Student: Which surface of the target does this binder cover? The target is the YdhG-like domain-containing protein from Streptococcus, possibly just one domain of it, and the binder is a nanobody.
Target sequence: MKEDSQAVKNYIDMHHVAHRDFLLRLRSMIKAYLPSSCEGIAWSMPSYWQNTYLIHFQAFKHHVNVYVGPEAVAYLQENYPELSFTKRGFQLRYDQEIPTNPLRAVCQWQLQKYGDNDEA
Starting binder sequence: QVQLQESGGGLVQAGGSLRLSCAASGYTIDAFMMGWYRQAPGKEREFVAAIDDDGYTKYADSVKGRFTISRDNAKNTVYLQMNSLKPEDTAVYYCAAKYLAGNSTEYWGQGTQVTVSS

This is the structural model for those sequences.
């Protein structure tokens, strides 16, 4: 996957102005927690790759789906049961604060599990 | 082992409709994001539509309002209903299955030709 931060910016800019700050904050947090990941668009959604896809998000009219996969969902269900889970991730409403601790934890989980072939 | 088989392509006049089917064998689709891509001669393959394992759908802007993706997990099949077809929709349509984050595995069908004449 090639780095394409402009494509992710364009993706966010095409959404309703009321939701752009939320999407920008979500993007910023993911980039901070996955600083070596490649950012781009895959399957028409922002996607973050390091060795494999670690996390995606897709914006809908009233919420955002975050995709991390079923193993990460099992981890989050045990440690952060308050999230609104789907089979492969969780949902965030635009009117809530982005849950920093679960998002950081799942990014770390994905990176440790899948993201690192060359640790020093 | 895992196979995706497209059907329902053909020749249709502009303004017409077609329904593509993608039958999976060798595994169940209920844990995968399913999608349709298309490739016109001399162009890169482009995203058309996707439906995740919880039923959320996404469409390319060029087909939004005209195409509908759906899945029937009991029949292990994904559909693309294509209405109000235009000559620009002429392409080979590929079914794809992707096991999103944590796995880079993708499965692709052989494709089915859709030709829209004016």
């Amino acid at each position: 996957m090639k780095e394409d931060s402009q494509a992710v910016k364009n993706y966010i800019d095409m959404h309703h102005v009321a939701h752009r700050d939320f999407l920008l904050r979500l993007r910023s947090m993911i980039k901070a927690y996955l600083p070596s990941s490649c950012e781009g668009i895959a399957w028409s959604m922002p996607s973050y790759w390091q060795n494999t896809y670690l996390i995606h998000f897709q914006a809908f009219k009233h919420h955002v789906n975050v995709y991390v996969g079923p193993e990460a969902v099992a981890y989050l269900q045990e440690n952060y049961p308050e999230l609104s889970f789907t089979k492969r991730g969780f949902q965030l409403r635009y009117d809530q604060e982005i849950p920093t601790n679960p998002l950081r934890a799942v990014c770390q989980w994905q990176l440790q599990k899948y993201g690192d072939n060359d640790e020093a | 082992q895992v196979q995706l088989q497209e059907s329902g392509g053909g020749l249709v006049q502009a303004g017409g409709s077609l329904r593509l089917s993608c039958a999976a064998s060798g595994y169940t689709i209920d844990a995968f994001m399913m999608g349709w891509y298309r490739q016109a001669p001399g162009k890169e393959r482009e995203f058309v539509a996707a439906i995740d394992d919880d039923g959320y759908t996404k469409y390319a802007d060029s087909v939004k309002g005209r195409f509908t993706i759906s899945r029937d997990n009991a029949k292990n099949t994904v559909y693309l209903q294509m209405n109000s077809l235009k000559p620009e929709d002429t392409a080979v349509y590929y079914c794809a299955a992707k096991y999103l984050a944590g796995n880079s595995t993708e499965y692709w069908g052989q494709g089915t030709q859709v030709t829209v004449s004016s």

Tutor: It covers a mostly strand-and-loop face centred on the target's W43. Around that tryptophan lie greasy and aromatic residues (M45, Y53, L54, F60, Y67, V68), and at one edge sits a positive patch, K87 and R88. The binder's M33, F47, A96 and K98 rest on W43. Its D52 hydrogen-bonds to Y67, D53 and D54 face the positive patch, and Y56 packs on F60 and H63 while hydrogen-bonding to Q91. L100 sits among M45, H56 and Y67, and the backbone of G102 pairs with that of Y53. Numbers simply count along each chain, not by an antibody scheme. Every structure and binding effect we discuss is a model's prediction, not a measurement, so experiments could disagree.

Student: Take the first mutant: A to L at position 50, Y to W at 56 and A to Y at 96. Is it expected to keep, gain or lose binding?

Tutor: Likely to lose binding, and by a large predicted margin, so the start remains the running best. A50 barely meets W43, A96 packs on it, and Y56 holds F60, H63 and Q91. With all three mutations the model no longer settles on a reliable placement. Perhaps the larger side chains at 50 and 96 crowd W43, but the three can't be separated.

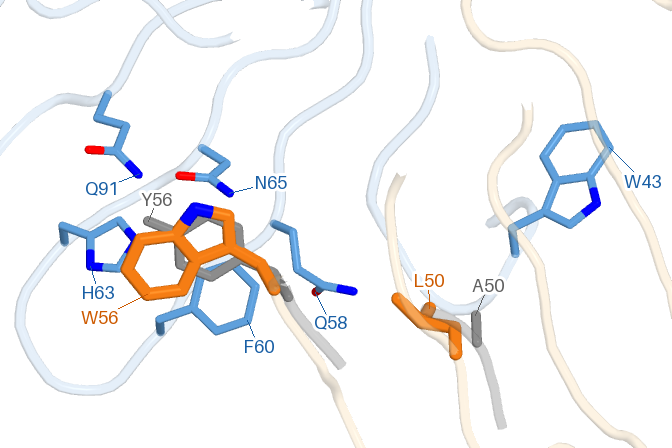
Close-up of A50L and Y56W near the target's W43, F60, H63 and Q91, with the old side chains gray, the new ones orange and the target's residues blue. Here and below, any dashes link polar atoms that lie close in one sampled model; a bond that most other predictions lack is treated as absent in the text.

Student: Next, G to S at position 35 with A to E at 96. Harmful or helpful?

Tutor: Harmful, in the prediction, and plainly so; the start stays. E96 swaps its packing on W43 for a hydrogen bond to it, while S35 makes no lasting contact. Nearby, M33 lets go of W43, K98 of Y53 and S104 of W49. A charged side chain probably suits the face of a tryptophan less well than a small nonpolar one.

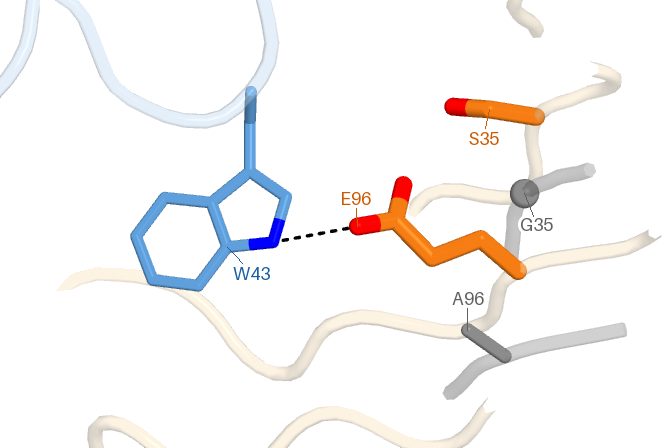
Close-up of A96E and G35S beside the target's W43.

Student: Hypothetically, would T to A at position 57 plus K to R at 98 make the binder better or worse?

Tutor: Better, by the model's reckoning, and this mutant becomes the running best. The contacts don't say why. A57 brushes F60 just as T57 did, and R98 still packs on W43 but no longer on Y53. Both mutations are carried forward, with the credit unassigned.

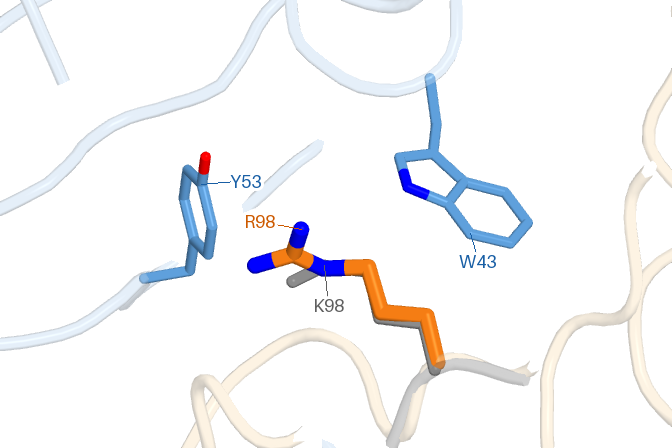
Close-up of K98R beside the target's W43 and Y53.

Student: On that new background, try A to K at 50, Y to W at 56 and Y to L at 99. What is the consequence?

Tutor: Decline, as predicted, though not a collapse; the running best is unchanged. K50 gains hydrogen bonds to Q58 and to the backbone of W43. Against that, W56 keeps F60 and H63 but loses Q91, and L99 gives up P70 and its backbone hydrogen bond to R88. F47 also leaves W43, and L100 leaves M45 and H56. The new polar contacts apparently don't repay those losses.

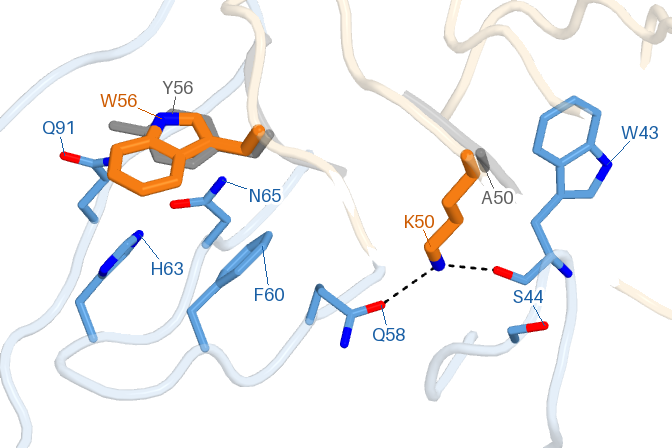
Close-up of Y56W and A50K near the target's W43, Q58, F60, H63 and Q91.

Student: Do D to E at 53, D to N at 54 and Y to R at 56 compromise binding relative to the running best?

Tutor: Yes, the prediction is that they compromise it badly, and the running best stays. D53 had a salt bridge with R88, D54's side chain a hydrogen bond to the backbone of K87, and Y56 its usual grip on F60, H63 and Q91. The mutant gets no dependable placement. One likely factor is that N54 removes a negative charge beside K87, but the trial doesn't isolate it.

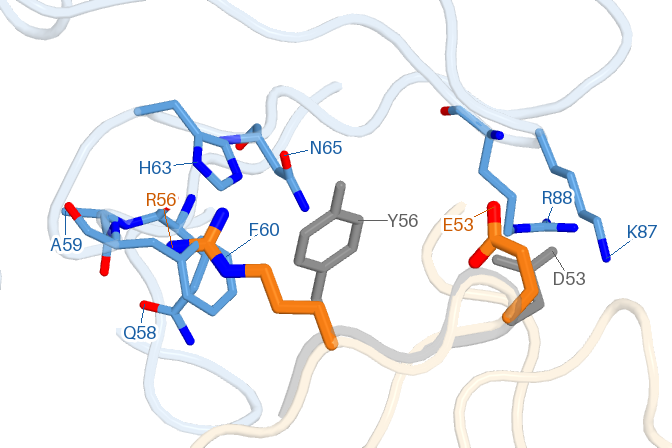
Close-up of Y56R and D53E, with the variant laid onto the earlier design's pose, near the target's F60, H63, K87 and R88.

Student: Now Y to W at 56, Y to D at 99 and S to G at 104. Keep, gain or lose?

Tutor: Likely to lose binding, heavily, in the model; nothing is carried forward. W56 again packs on F60 and H63 without the hydrogen bond to Q91. D99 forms a salt bridge with R88 but drops P70. G104 has no steady contact, where S104 packed on W49 and its backbone bonded to T52. The new charge pair seems too little to offset the rest.

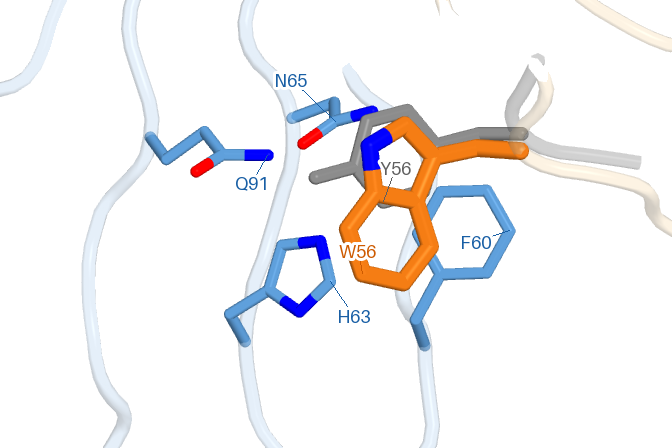
Close-up of Y56W near the target's F60, H63, N65 and Q91.

Student: Is M to V at 34 with G to F at 102 harmful or helpful?

Tutor: Harmful, the model expects, to a plain degree, so the running best holds. V34 grazes W43 just as M34 did. F102 finds G69, P70 and Y114, but the backbone pairing with Y53 gives way to a backbone hydrogen bond to T52. F47 loses W43, L100 loses H56, and Y99 loses its backbone bond to R88. A bulky ring in place of glycine may push the loop out of its earlier fit.

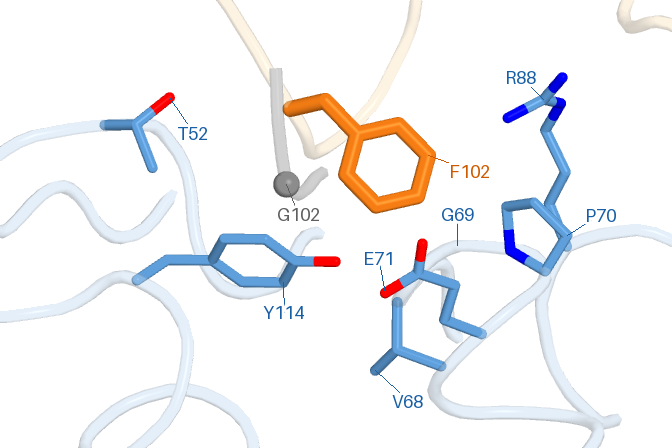
Close-up of G102F near the target's T52, G69, P70 and Y114.

Student: Hypothetically, would D to T at 52, A to S at 101 and S to V at 104 leave it better or worse?

Tutor: Worse, and much worse by prediction; the running best stays. D52 was bonded to Y67, A101 packed on V68, and S104 touched W49 and T52. None of this can be traced in the mutant, whose placement is unreliable. Serine is more polar than alanine, which may sit poorly against V68, though any of the three could be to blame.

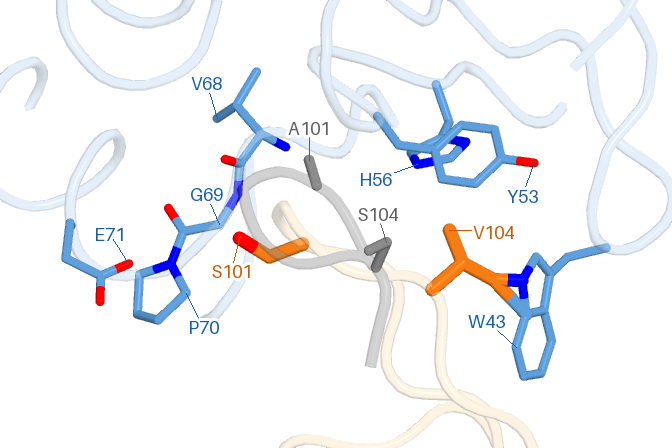
Close-up of A101S and S104V near the target's Y53, H56, V68 and P70.

Student: What do A to Q at 31 and Y to R at 56 do?

Tutor: Decline, a large one in the predictions, and neither is kept. A31 offers a backbone hydrogen bond to R88, and Y56 packs on F60 and H63 and bonds to Q91. The model finds no trustworthy pose with Q31 and R56. Arginine has no aromatic ring to set against F60 and H63, which may be part of it.

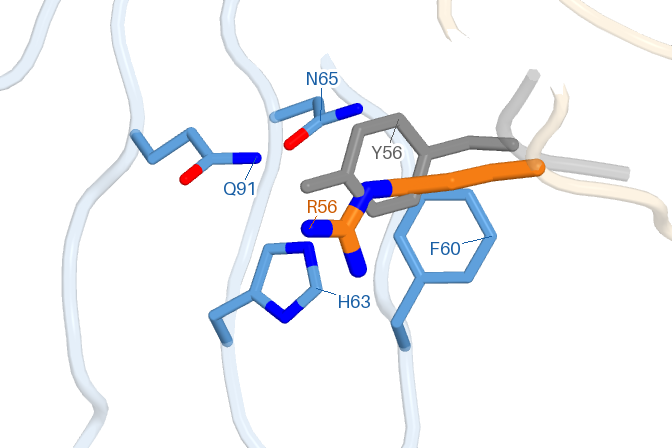
Close-up of Y56R near the target's F60, H63, N65 and Q91.

Student: Does the mutant with D to N at 52, D to E at 54 and A to T at 57 compromise binding?

Tutor: Yes, severely, according to the model, and the running best survives. These are modest changes: N52 loses a charge, E54 keeps one on a longer arm, and T57 restores the starting residue. Yet the contacts of D52 with Y67 and of D54 with T86 and K87 can't be followed into a reliable pose. The contacts don't show which mutation matters.

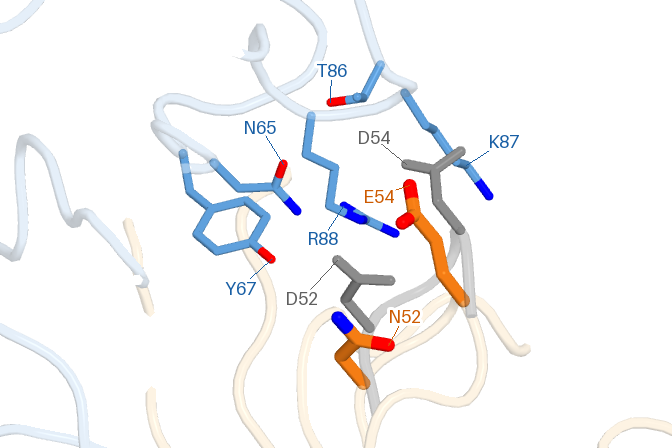
Close-up of D54E and D52N near the target's Y67, T86, K87 and R88.

Student: What about A to S at 96 and S to V at 104: keep, gain or lose?

Tutor: Likely to lose binding, again by a wide predicted margin, so no change is carried forward. A96 had packed on W43, and S104 on W49 with a backbone bond to T52. The mutant has no settled placement. Both swaps are small, and the old contacts alone don't explain so large a drop.

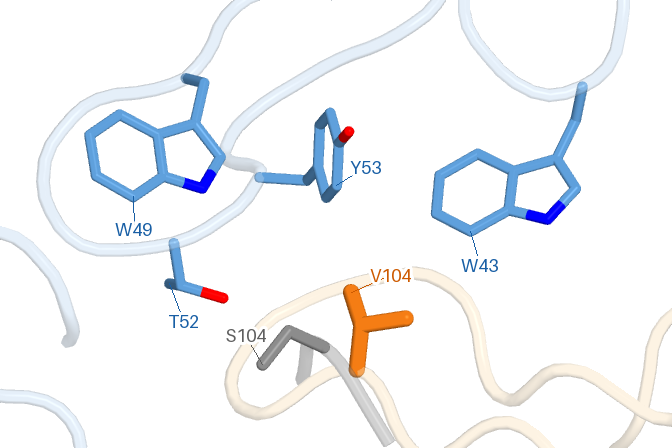
Close-up of S104V near the target's W43, W49, T52 and Y53.

Student: Is A to G at 31 with K to W at 58 harmful or helpful?

Tutor: Helpful, and the predicted gain is large; this is the new running best. G31 keeps the backbone hydrogen bond to R88. K58 had packed on Q58 and bonded to the backbone of A59. W58 packs on M45, Q58 and F60, and its side chain bonds to the backbone of W43. That outweighs Y99 losing P70 and L100 losing M45. A broad aromatic side chain plausibly suits this greasy spot better than lysine, though the two mutations weren't tested apart.

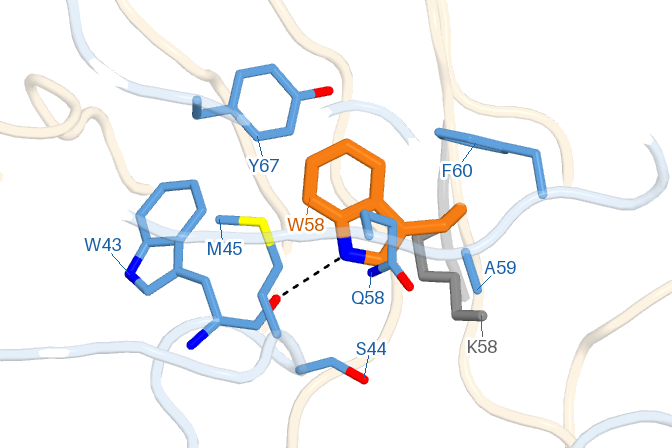
Close-up of K58W near the target's W43, M45, Q58 and F60.

Student: With W58 in place, would D to V at 52, G to W at 102 and S to Q at 104 be better or worse?

Tutor: Worse, by a large predicted margin, and the running best stands. V52 still packs on Y67 but, being nonpolar, can't replace the aspartate's hydrogen bond. W102 reaches Y114 yet loses the backbone pairing with Y53. Q104 gains W49 and D54 gains T86, while Y37 leaves W43 and D53 loses its backbone bond to K87. The lost bond to Y67 is a likely contributor, not a proven one.

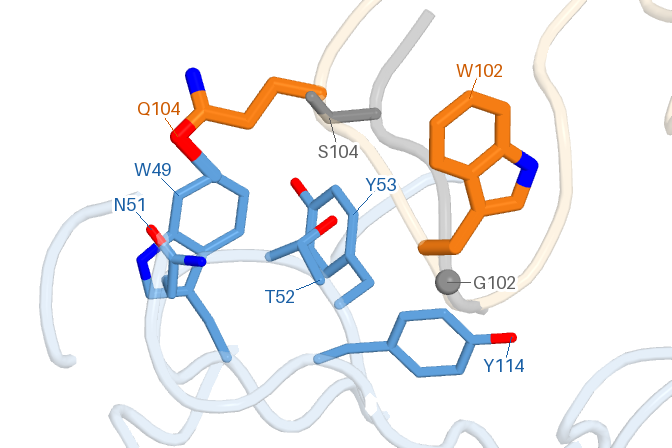
Close-up of G102W and S104Q near the target's W49, T52, Y53 and Y114.

Student: A verdict on D to E at 54, N to S at 103 and S to W at 104?

Tutor: None: the model sees roughly equal binding, so the running best isn't replaced. E54 keeps the contacts with T86 and K87, and S103 keeps the backbone bond to T52. W104 gathers Y53, H56, Y67 and V68. Meanwhile L100 leaves Y67, A101 trades V68 for P70, and D53 loses its backbone bond to K87. Gains and losses seem to cancel.

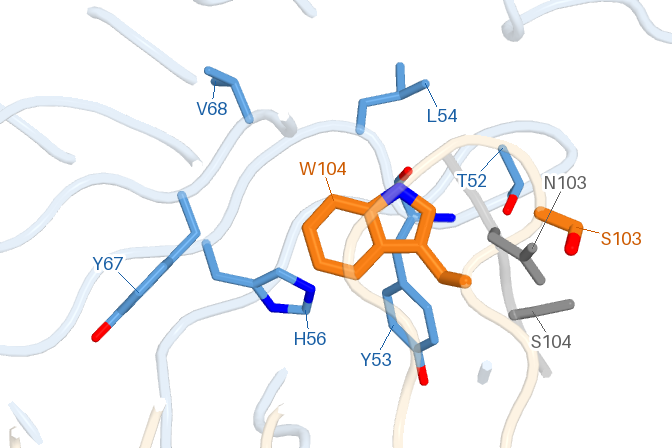
Close-up of S104W and N103S near the target's T52, Y53, H56, Y67 and V68.

Student: Do M to L at 33, A to V at 101 and N to S at 103 compromise binding?

Tutor: No, they are a predicted improvement, and all three join the running best. V101 holds L54 and V68 and adds G69 and Y114. S103 keeps the backbone bond to T52. L33 holds W43 but not M45, and G31 loses its backbone bond to R88. W58 also reaches Y67. Valine's larger nonpolar side chain probably helps fill this patch, although the mutations came together.

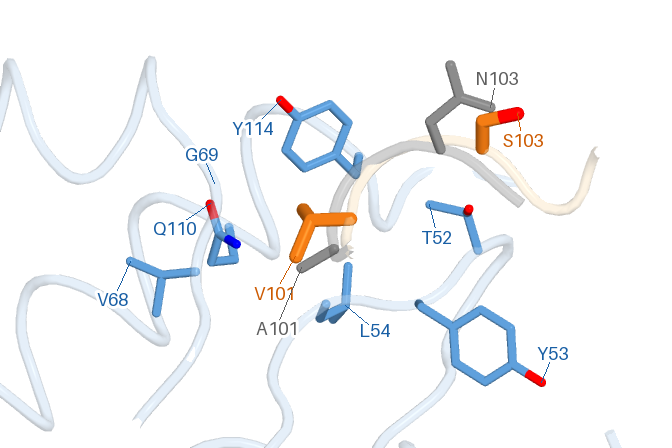
Close-up of A101V and N103S near the target's T52, L54, V68, G69 and Y114.

Student: From there, L to F at 33, R to S at 98 and S to Q at 104. Keep, gain or lose?

Tutor: Likely to gain binding, the model says, and this becomes the running best. F33 packs on W43, M45 and Y67, where L33 had only W43. S98 keeps W43 but gives up Y53 and H56, and L100 now packs on Y53. Q104 swaps W49 for a hydrogen bond to the backbone of N51. G31 regains R88, while D53 loses its salt bridge there. Phenylalanine's aromatic ring may suit this cluster, but the credit is shared.

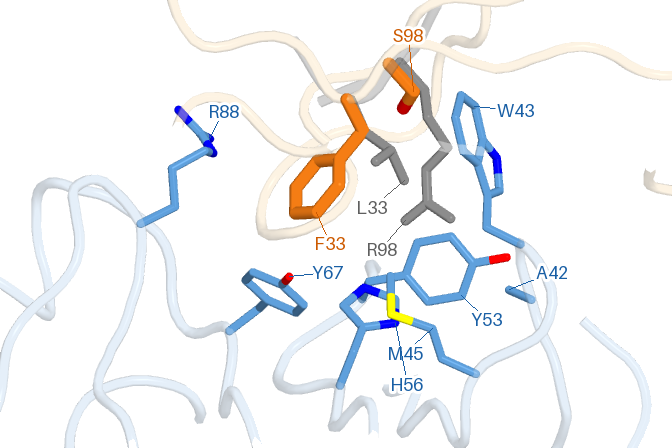
Close-up of L33F and R98S near the target's W43, M45, Y53, H56 and Y67.

Student: Is going on to W at 33, with D to E at 52 and Y to N at 99, harmful or helpful?

Tutor: Harmful, to a large degree in the prediction, so the running best stays. W33 leaves W43, M45 and Y67 for R88 alone. E52 gives up Y67 for a salt bridge with R88. N99 only grazes R88, as Y99 did. The whole pose shifts, and F47 and A50 lose W43 even as Y37 gains it. Tryptophan may simply be too big for the space phenylalanine fills.

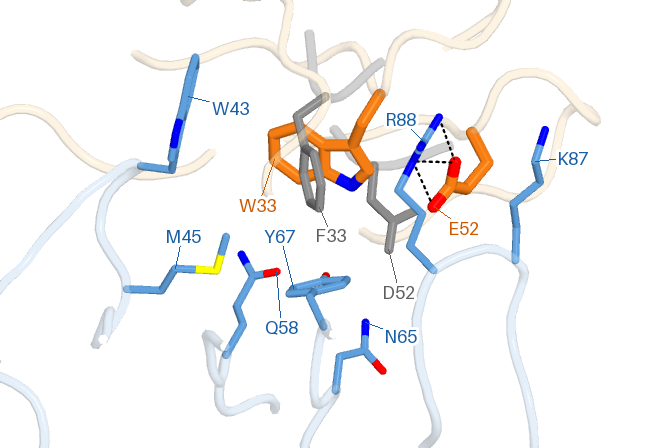
Close-up of F33W and D52E near the target's W43, M45, Y67, K87 and R88.

Student: So which design finishes on top?

Tutor: The one with F33, S98 and Q104, which also carries G31, A57, W58, V101 and S103. It is predicted to bind far better than the start, with a confident modelled interface.
Final binder sequence: QVQLQESGGGLVQAGGSLRLSCAASGYTIDGFFMGWYRQAPGKEREFVAAIDDDGYAWYADSVKGRFTISRDNAKNTVYLQMNSLKPEDTAVYYCAASYLVGSQTEYWGQGTQVTVSS

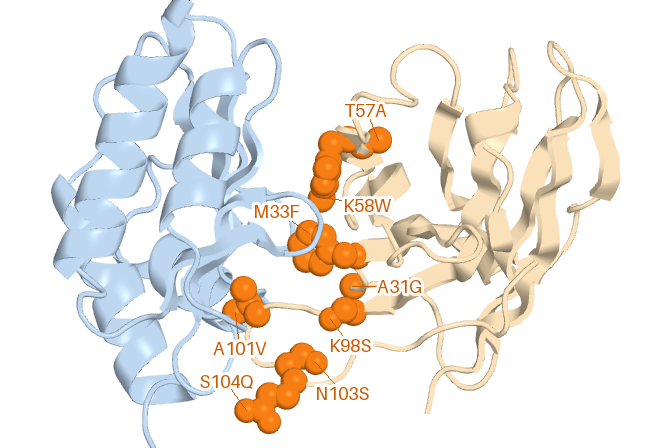
The whole final complex, with the target pale blue, the binder pale orange and the side chains that differ from the start shown as orange spheres.

Student: What, then, does this target want from a binder?

Tutor: The predictions favor aromatic side chains around W43, M45 and F60: tryptophan at 58 and phenylalanine at 33, where tryptophan came with a large loss. They favor keeping Y56, since every mutant with tryptophan or arginine there did worse, and D52, since threonine, asparagine, valine and glutamate all appeared in heavy losers. Near K87 and R88, keep the acids at 53 and 54; glutamate at 54 was tolerated once, but not in another combination.

In the last loop, favor a small nonpolar residue at 96 and valine at 101, and leave G102 alone, because both bulky replacements lost its pairing with Y53. Position 98 needs no positive charge, as serine served there. Position 104 depends on context: glutamine appeared in both a heavy loser and the final design, while valine and glycine appeared only in losers. Avoid crowding position 50, and don't count on a new salt bridge to R88 to pay for lost packing. Most of these mutations were tested in company, so treat each lesson as a lead, not a rule.